A lysine at the start of a helix, followed directly by two acidic residues, was the most distinctive feature of this site on cytochrome b-c1 complex subunit 7 from Cyberlindnera jadinii. The binder was an antibody Fv, numbered here sequentially along each chain. Every verdict on binding came from a prediction, as did every structure, and nothing was measured.

Target: MASHTSIVKAGDFILRTPVLRSIFVPAAKLFCAYSGYRQLGLKFDDLIHEENPTVQKALSRLPKDEIYARNFRMLTAAQCGITHHLLSADKALKPSEDTPYLLPYLLELEAEAAERVELDNVEVAK

Starting design: VH: QVQLVQSGAEVKKPGASVKVSCKASGYNIAYRFMHWVRQAPGQGLEWMGYIFPALSYTKYNEKFKGKATMTSDTSASTAYMELSSLRSDDTAVYYCARNRRSPRRGFAYWGQGTTVTVSS VL: DIVMTQSPSTLSASVGDRVTITCKASQSIDDDLAWYQQKPGKAPKLLISDATTLQSGVPSRFSGSGSGTEFTLTISSLQPDDFATYFCQQHDTTPRTFGQGTKLEIK

The predicted pose of the binder on its target:
């Protein structure tokens, strides 16, 4: 079961990582009102701004089932906005369903970038 | 160079559990998916699921939910898979495997396999 | 789940032959297909990813083709080291699924 502890660990890690912090800070401002994002059918990771090039790369790595599920969640949230209605409690996203589906790919990309910097430094050093 | 070294063969009785280890070297396991794949004797390959160690994030093939539990210890550079309530049809070789860059790529790195035999 | 169906299940051939193994997906997987070679007692070895991309250290006699639902692994001139079992795998959609395998035997 995805718990509040799992989300807190992911959030704490993001805040300590400079590049990830810059991606997630706009979502953090929405975080003060975020108690409602699950009532729109969204996951926390759905709030990440797509315009960032690193986020676009992470989205490209998602399996198709996750891409399709994300698109459905986005459409559901848009319909809620148009109709000015939230999902009922039985259809709102449960905390256990709020999985960090995109964050692993962002962390993977960050680690790859760090590995590339180390390789460049080794080549230059000699 | 990435290297995955698995724990040794296990023989278990039905109802027991087993924990297979996969020690990784040549990279930081925290920020890469580790996959598990099984192969029953004379059979094909089945994907069991993965773990992303930094987040303890797991995803299981529905077929193996409740049977397999994937964990990791990043300080030991080791991934684990525990099989519970073993049955004779759990007899197989279990592999850990890793993609080069992304889960949407083939498995470029494999452990040598761990044979688990369940017999009465 | 996406079902991957390989044909043939067993293939007998001689050194020097051109062999072709086919893999069919139950729905489009674009080019998200990998081919593996497995010898008895060994872990699978990745030959091809993304349907056509030959992995480093894999001989050029191996080639992959196809997209969508039908894919082909071709060995242009069979060598003694090529007698093994071959698996396709889709890496498009979770759960990842493998074909049942094609055993390539001598003669």
């Amino acid at each position: 079961m995805a718990s509040h502890t799992s989300i807190v660990k992911a959030g704490d890690f993001i805040l300590r990582t400079p590049v990830l912090r810059s991606i997630f800070v706009p979502a953090a401002k929405l975080f003060c009102a975020y108690s409602g994002y699950r009532q729109l059918g969204l996951k926390f990771d759905d709030l990440i701004h797509e315009e960032n090039p690193t986020v676009q790369k992470a989205l490209s790595r998602l399996p198709k089932d996750e891409i399709y599920a994300r698109n459905f969640r986005m459409l559901t949230a848009a319909q809620c906005g148009i109709t000015h209605h939230l999902l009922s409690a039985d259809k709102a996203l449960k905390p256990s369903e709020d999985t960090p589906y995109l964050l692993p790919y962002l962390l993977e990309l960050e680690a790859e970038a760090a590995e590339r910097v180390e390789l460049d430094n080794v080549e230059v050093a000699k | 160079q990435v290297q995955l070294v698995q724990s040794g063969a296990e023989v278990k009785k039905p109802g027991a559990s087993v924990k297979v280890s996969c020690k990784a070297s040549g990279y930081n396991i925290a920020y890469r998916f580790m996959h598990w794949v099984r192969q029953a004797p004379g059979q094909g390959l089945e994907w069991m699921g993965y773990i992303f160690p930094a987040l303890s994030y797991t995803k299981y093939n529905e077929k193996f939910k409740g049977k397999a539990t994937m964990t990791s210890d990043t300080s030991a550079s080791t991934a684990y898979m525990e099989l519970s309530s073993l049955r004779s049809d759990d007899t197989a070789v279990y592999y850990c495997a890793r993609n080069r860059r992304s889960p949407r790529r083939g498995f470029a790195y494999w452990g040598q396999g761990t044979t688990v035999t369940v017999s009465s | 789940d996406i079902v991957m169906t390989q044909s043939p299940s067993t293939l007998s051939a001689s050194v020097g032959d051109r062999v072709t193994i086919t893999c069919k997906a139950s729905q489009s997987i674009d080019d998200d297909l990998a081919w593996y070679q497995q010898k008895p007692g060994k872990a699978p070895k990745l030959l091809i990813s993304d349907a056509t991309t030959l992995q480093s250290g894999v001989p050029s006699r191996f080639s992959g083709s196809g997209s969508g639902t039908e894919f082909t692994l071709t060995i242009s001139s069979l060598q003694p080291d090529d007698f093994a079992t071959y698996f396709c795998q889709q890496h498009d959609t979770t759960p990842r699924t493998f074909g049942q395998g094609t055993k390539l035997e001598i003669k």

That lysine, target K64, formed salt bridges with light-chain D30 and D92, while light-chain T93 and T94 met target D65. Heavy-chain F33, F52, L55 and Y57 covered a largely nonpolar patch around target P104, and heavy-chain R32 paired with target E112 and E115.

The first candidate combined heavy-chain R101N and S102A, and predicted binding was slightly improved. R101 had made a backbone hydrogen bond to target R61, and S102 had rested against the same residue; their replacements only grazed R61 and E112. Less positive charge near a target arginine may have helped. Both mutations entered the running best.

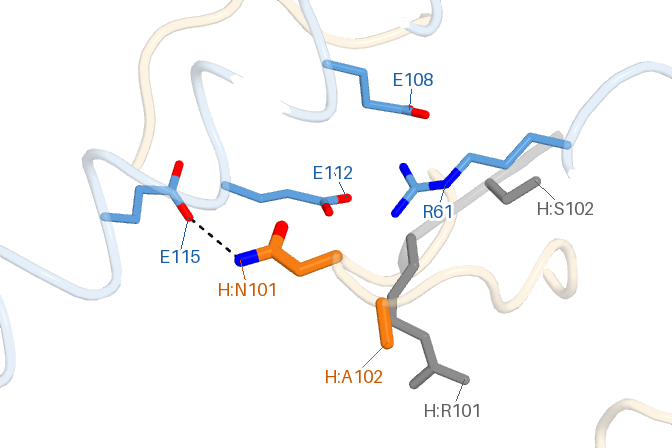
Heavy-chain R101N and S102A, with old side chains gray, new ones orange, and target R61, E108, E112 and E115 blue. Throughout, dashed lines are the polar contacts of just the one model drawn; the text follows the consensus of the predictions, so the two can differ.

With heavy-chain Y31M and F52Y, computed binding went down. M31 touched target L107 instead of F13 and A111, while Y52 kept the phenylalanine's contacts with P104 and L107. Either losing a ring at 31 or bringing a hydroxyl to a nonpolar surface could have been responsible.

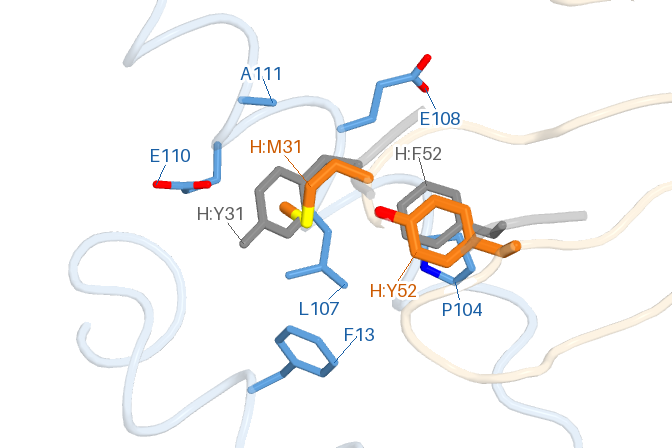
Heavy-chain Y31M and F52Y with target F13, P104, L107 and A111.

Heavy-chain F33L with N101D was expected to be a weaker binder. The leucine kept target Y105 but traded P104 for E108. D101 lay against target E112, which asparagine had only brushed, so repulsion between the acids was a plausible cost.

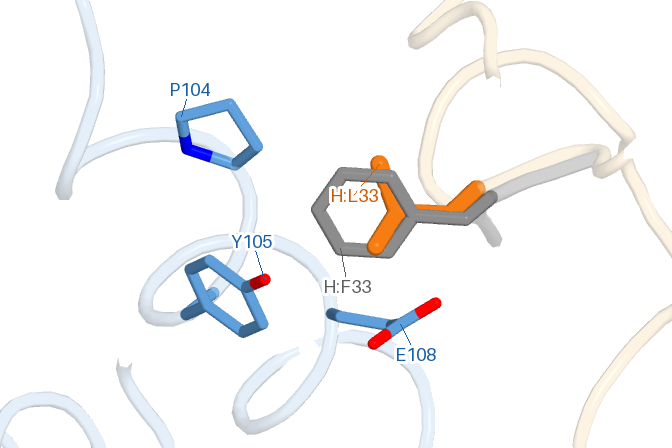
Heavy-chain F33L with target P104, Y105 and E108.

Heavy-chain P103G and light-chain D92Y left predicted binding essentially unchanged. Where proline had skimmed target R61, glycine made a backbone hydrogen bond to E108. Y92 gave up the salt bridge to target K64, kept the packing and backbone bond there, and hydrogen-bonded to Y68. Gains and losses may have cancelled, and neither mutation was kept.

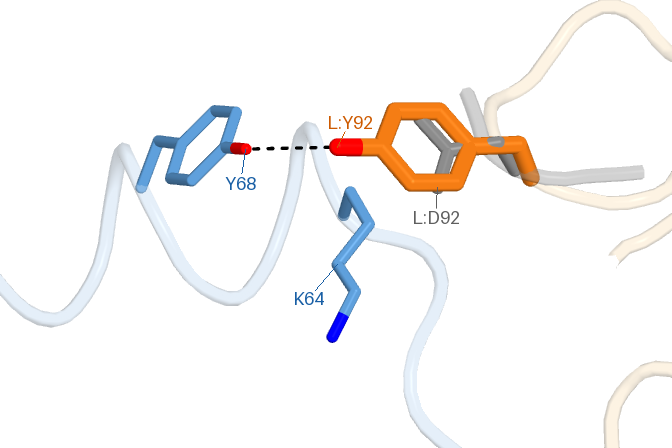
Light-chain D92Y with target K64 and Y68.

The candidate carrying heavy-chain R32N and Y57V was predicted to bind about as well as the running best. N32 lost the packing on target E112 and the salt bridge to E115, and V57 reached P100 but no longer T99 or P104. New contacts, including a hydrogen bond from heavy-chain Y31 to target D12, perhaps compensated. The pair was set aside.

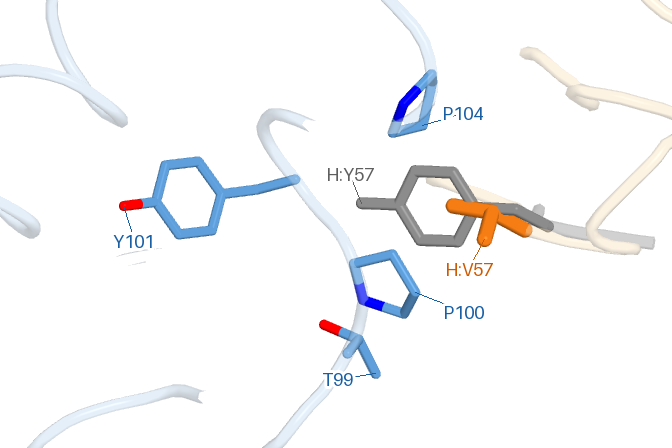
Heavy-chain Y57V with target T99, P100, Y101 and P104.

Pairing heavy-chain R105Y with light-chain T94A reduced predicted binding. The arginine had lightly touched target residues 60 to 63, and the tyrosine found no lasting contact. A94 retained the backbone hydrogen bond to target D65, but heavy-chain K59 lost its salt bridge to that aspartate. These changes did not reveal which mutation mattered.

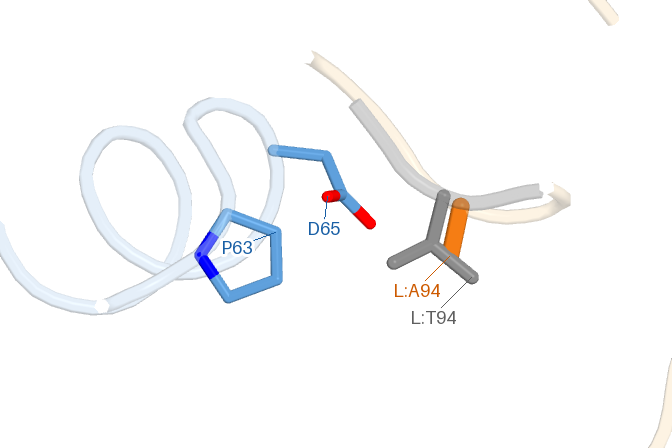
Light-chain T94A with target P63 and D65.

Heavy-chain L55W alone was predicted to bind far more weakly. Leucine had nestled among target A10, P100, L103, P104 and L107. Tryptophan kept all but A10, yet heavy-chain Y31 shifted off target F13 and A111, and heavy-chain Y57 left target T99. The indole was probably too bulky to fit without displacing its neighbours.

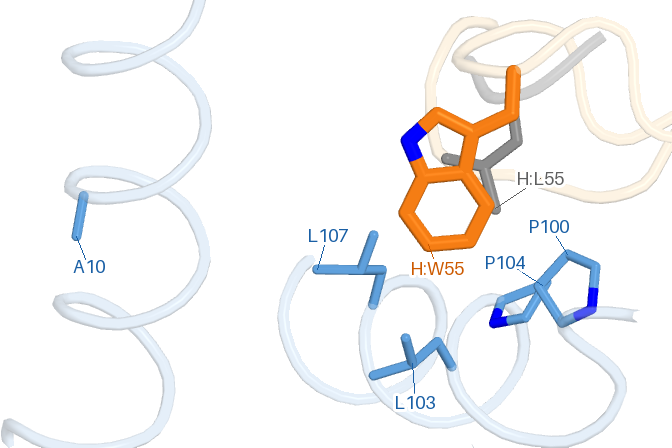
Heavy-chain L55W with target A10, P100, L103, P104 and L107.

With heavy-chain P103G and light-chain T93W, computed binding went up. Threonine had touched only target D65, whereas tryptophan spread across K64, D65 and Y68, and G103 again bonded through its backbone to target E108. A broad ring suits a lysine's aliphatic stem and a neighbouring tyrosine, though neither mutation was tested alone. Both joined the running best.

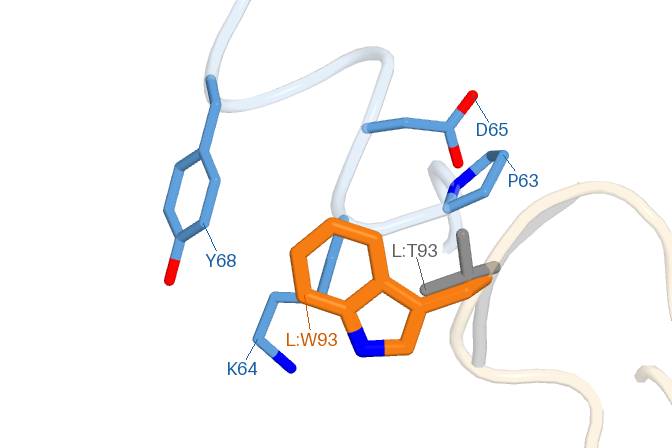
Light-chain T93W with target P63, K64, D65 and Y68.

Heavy-chain S56F plus light-chain T94M was predicted to bind worse. S56 had scarcely reached target S6, and F56 had no steady partner. M94 gained contact with target P63 and kept the backbone bond to D65, but lost the side-chain hydrogen bond that threonine made to D65 in the running best, a possible contributor.

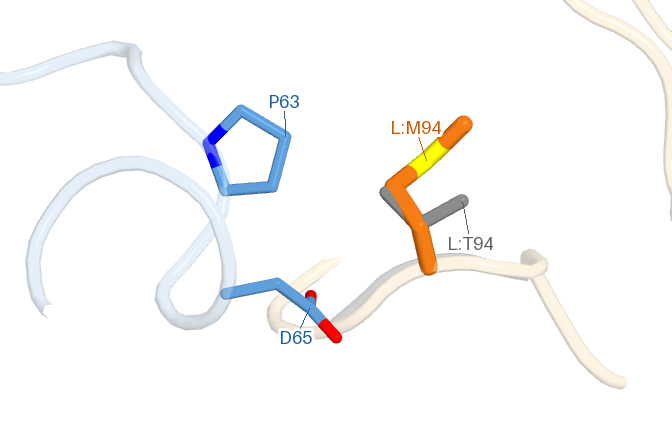
Light-chain T94M with target P63 and D65.

Heavy-chain S56H made no appreciable difference to computed binding and was not retained. The faint contact with target S6 disappeared and nothing replaced it, suggesting a position at the margin of the interface.

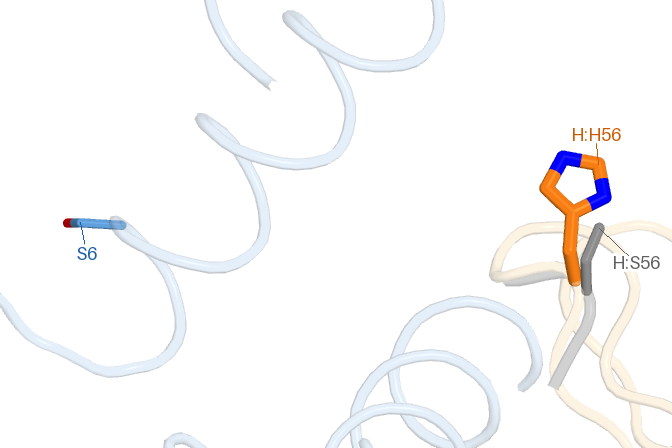
Heavy-chain S56H with target S6.

For heavy-chain Y57V with light-chain T94S, predicted binding stayed about level. Valine again held target P100 while releasing T99 and P104. Serine kept only the backbone bond to target D65, so threonine's side-chain bond did not appear essential. The running best stood.

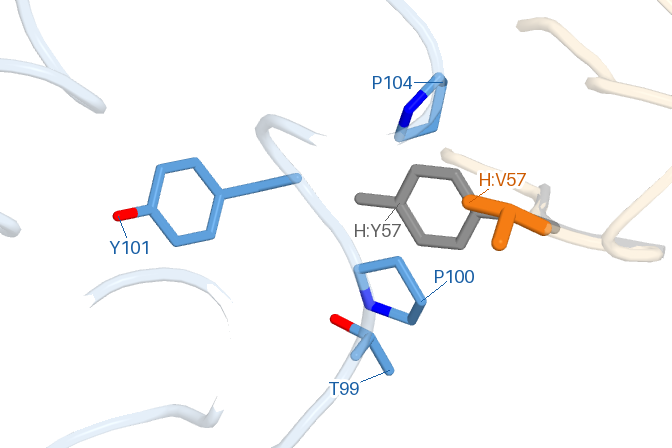
Heavy-chain Y57V beside target T99, P100, Y101 and P104.

The candidate with heavy-chain G103Y and light-chain W93D was expected to be a weaker binder. Y103 reached target K57, L109, E112 and R116 but forfeited the backbone bond to E108. D93 hydrogen-bonded to the backbone of target K64 and D65, yet abandoned Y68 and set a negative charge beside D65. The new contacts apparently did not repay these costs.

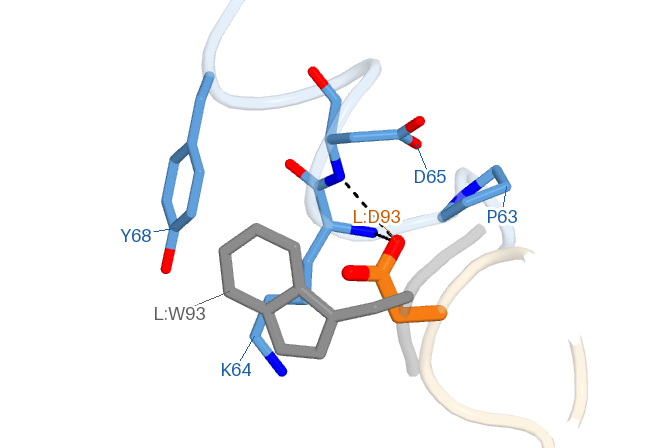
Light-chain W93D with target P63, K64, D65 and Y68.

Heavy-chain R32N together with light-chain D92F lowered computed binding. N32 lost the arginine's packing on target E108 and E112 and its salt bridge to E115. F92 still lay against target K64, but that lysine lost its salt bridges to both light-chain 92 and D30. Removing charge pairs on both chains at once may have been too much.

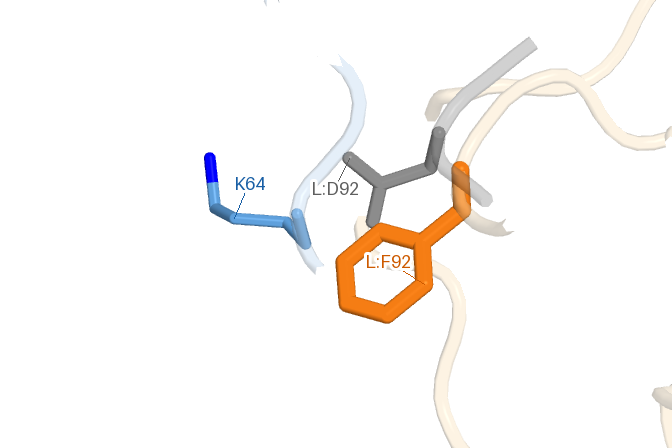
Light-chain D92F with target K64.

Heavy-chain R105L and light-chain D92I gave roughly unchanged predicted binding and were not carried forward. Leucine, like arginine, only grazed target R61. Isoleucine lost the salt bridge to target K64 while preserving the packing and backbone bond, which suggested that the charge at 92 was negotiable.

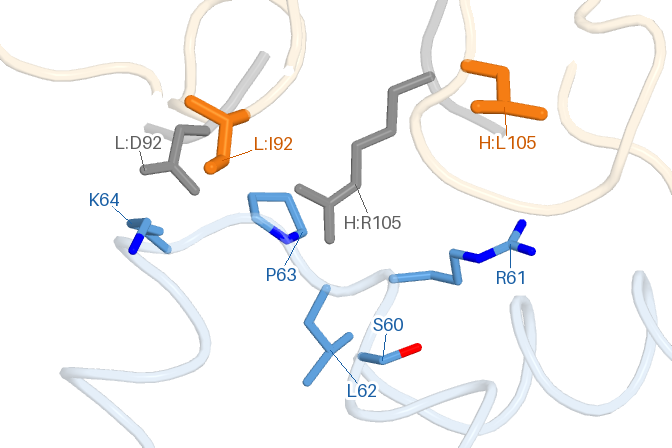
Light-chain D92I and heavy-chain R105L with target S60, R61, L62, P63 and K64.

Heavy-chain Y57I probably reduced predicted binding. Isoleucine touched target P100 but missed T99 and P104, which the tyrosine had covered. Valine had lost the same contacts without evident cost, albeit alongside other mutations, so the contacts did not fully explain this result.

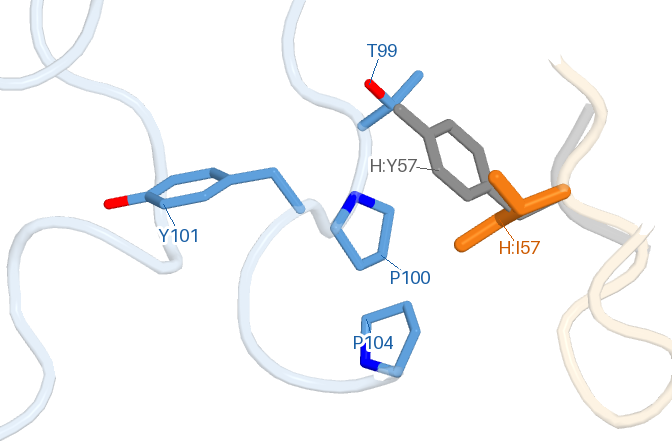
Heavy-chain Y57I with target T99, P100, Y101 and P104.

Heavy-chain R100Y was predicted to bind slightly more tightly and became the running best. Neither side chain had a steady contact with the target, so the effect was presumably indirect. Heavy-chain R32 gained a salt bridge to target E112, although heavy-chain N101 lost its hydrogen bond there and some contacts with target E108 also lapsed.

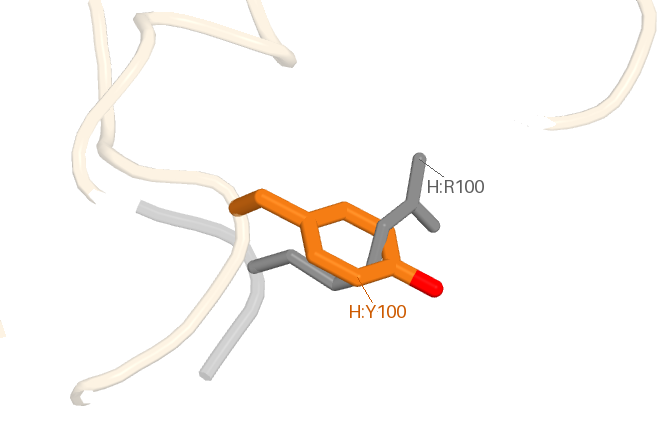
Heavy-chain R100Y, with no target residue near enough to be drawn.

That candidate was the best overall, carrying heavy-chain R100Y, R101N, S102A and P103G and light-chain T93W. It was expected to be a far stronger binder than the starting design, and its interface was modelled with confidence.

Final design: VH: QVQLVQSGAEVKKPGASVKVSCKASGYNIAYRFMHWVRQAPGQGLEWMGYIFPALSYTKYNEKFKGKATMTSDTSASTAYMELSSLRSDDTAVYYCARNYNAGRRGFAYWGQGTTVTVSS VL: DIVMTQSPSTLSASVGDRVTITCKASQSIDDDLAWYQQKPGKAPKLLISDATTLQSGVPSRFSGSGSGTEFTLTISSLQPDDFATYFCQQHDWTPRTFGQGTKLEIK

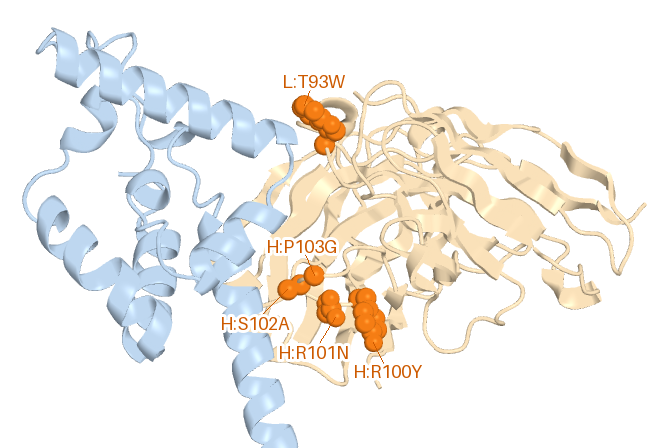
The final complex, with the target pale blue, the binder pale orange and side chains that differ from the start as orange spheres.

On the nonpolar patch formed by target P100, L103, P104 and L107, the predictions favored leucine at heavy-chain 55 with aromatic residues around it. Heavy-chain Y31, F33 and F52 were best left in place, though they were changed only in paired mutations, and Y57 was the safest choice despite valine being tolerated. Along the target's acidic stretch of E108, E112 and E115, the preferred design offered heavy-chain R32 for salt bridges and small residues at 102 and 103. Around target K64, D65 and Y68, it offered a broad aromatic at light-chain 93, an acid at 30, and backbone hydrogen bonds from 92 and 94. The side chain at 92 could vary, and threonine or serine served at 94.

The predictions argued most strongly against tryptophan's bulk at heavy-chain 55. On the evidence of paired mutations, they also disfavored placing acids against target D65 or E112, and giving up the salt bridges to target K64 and E115 together.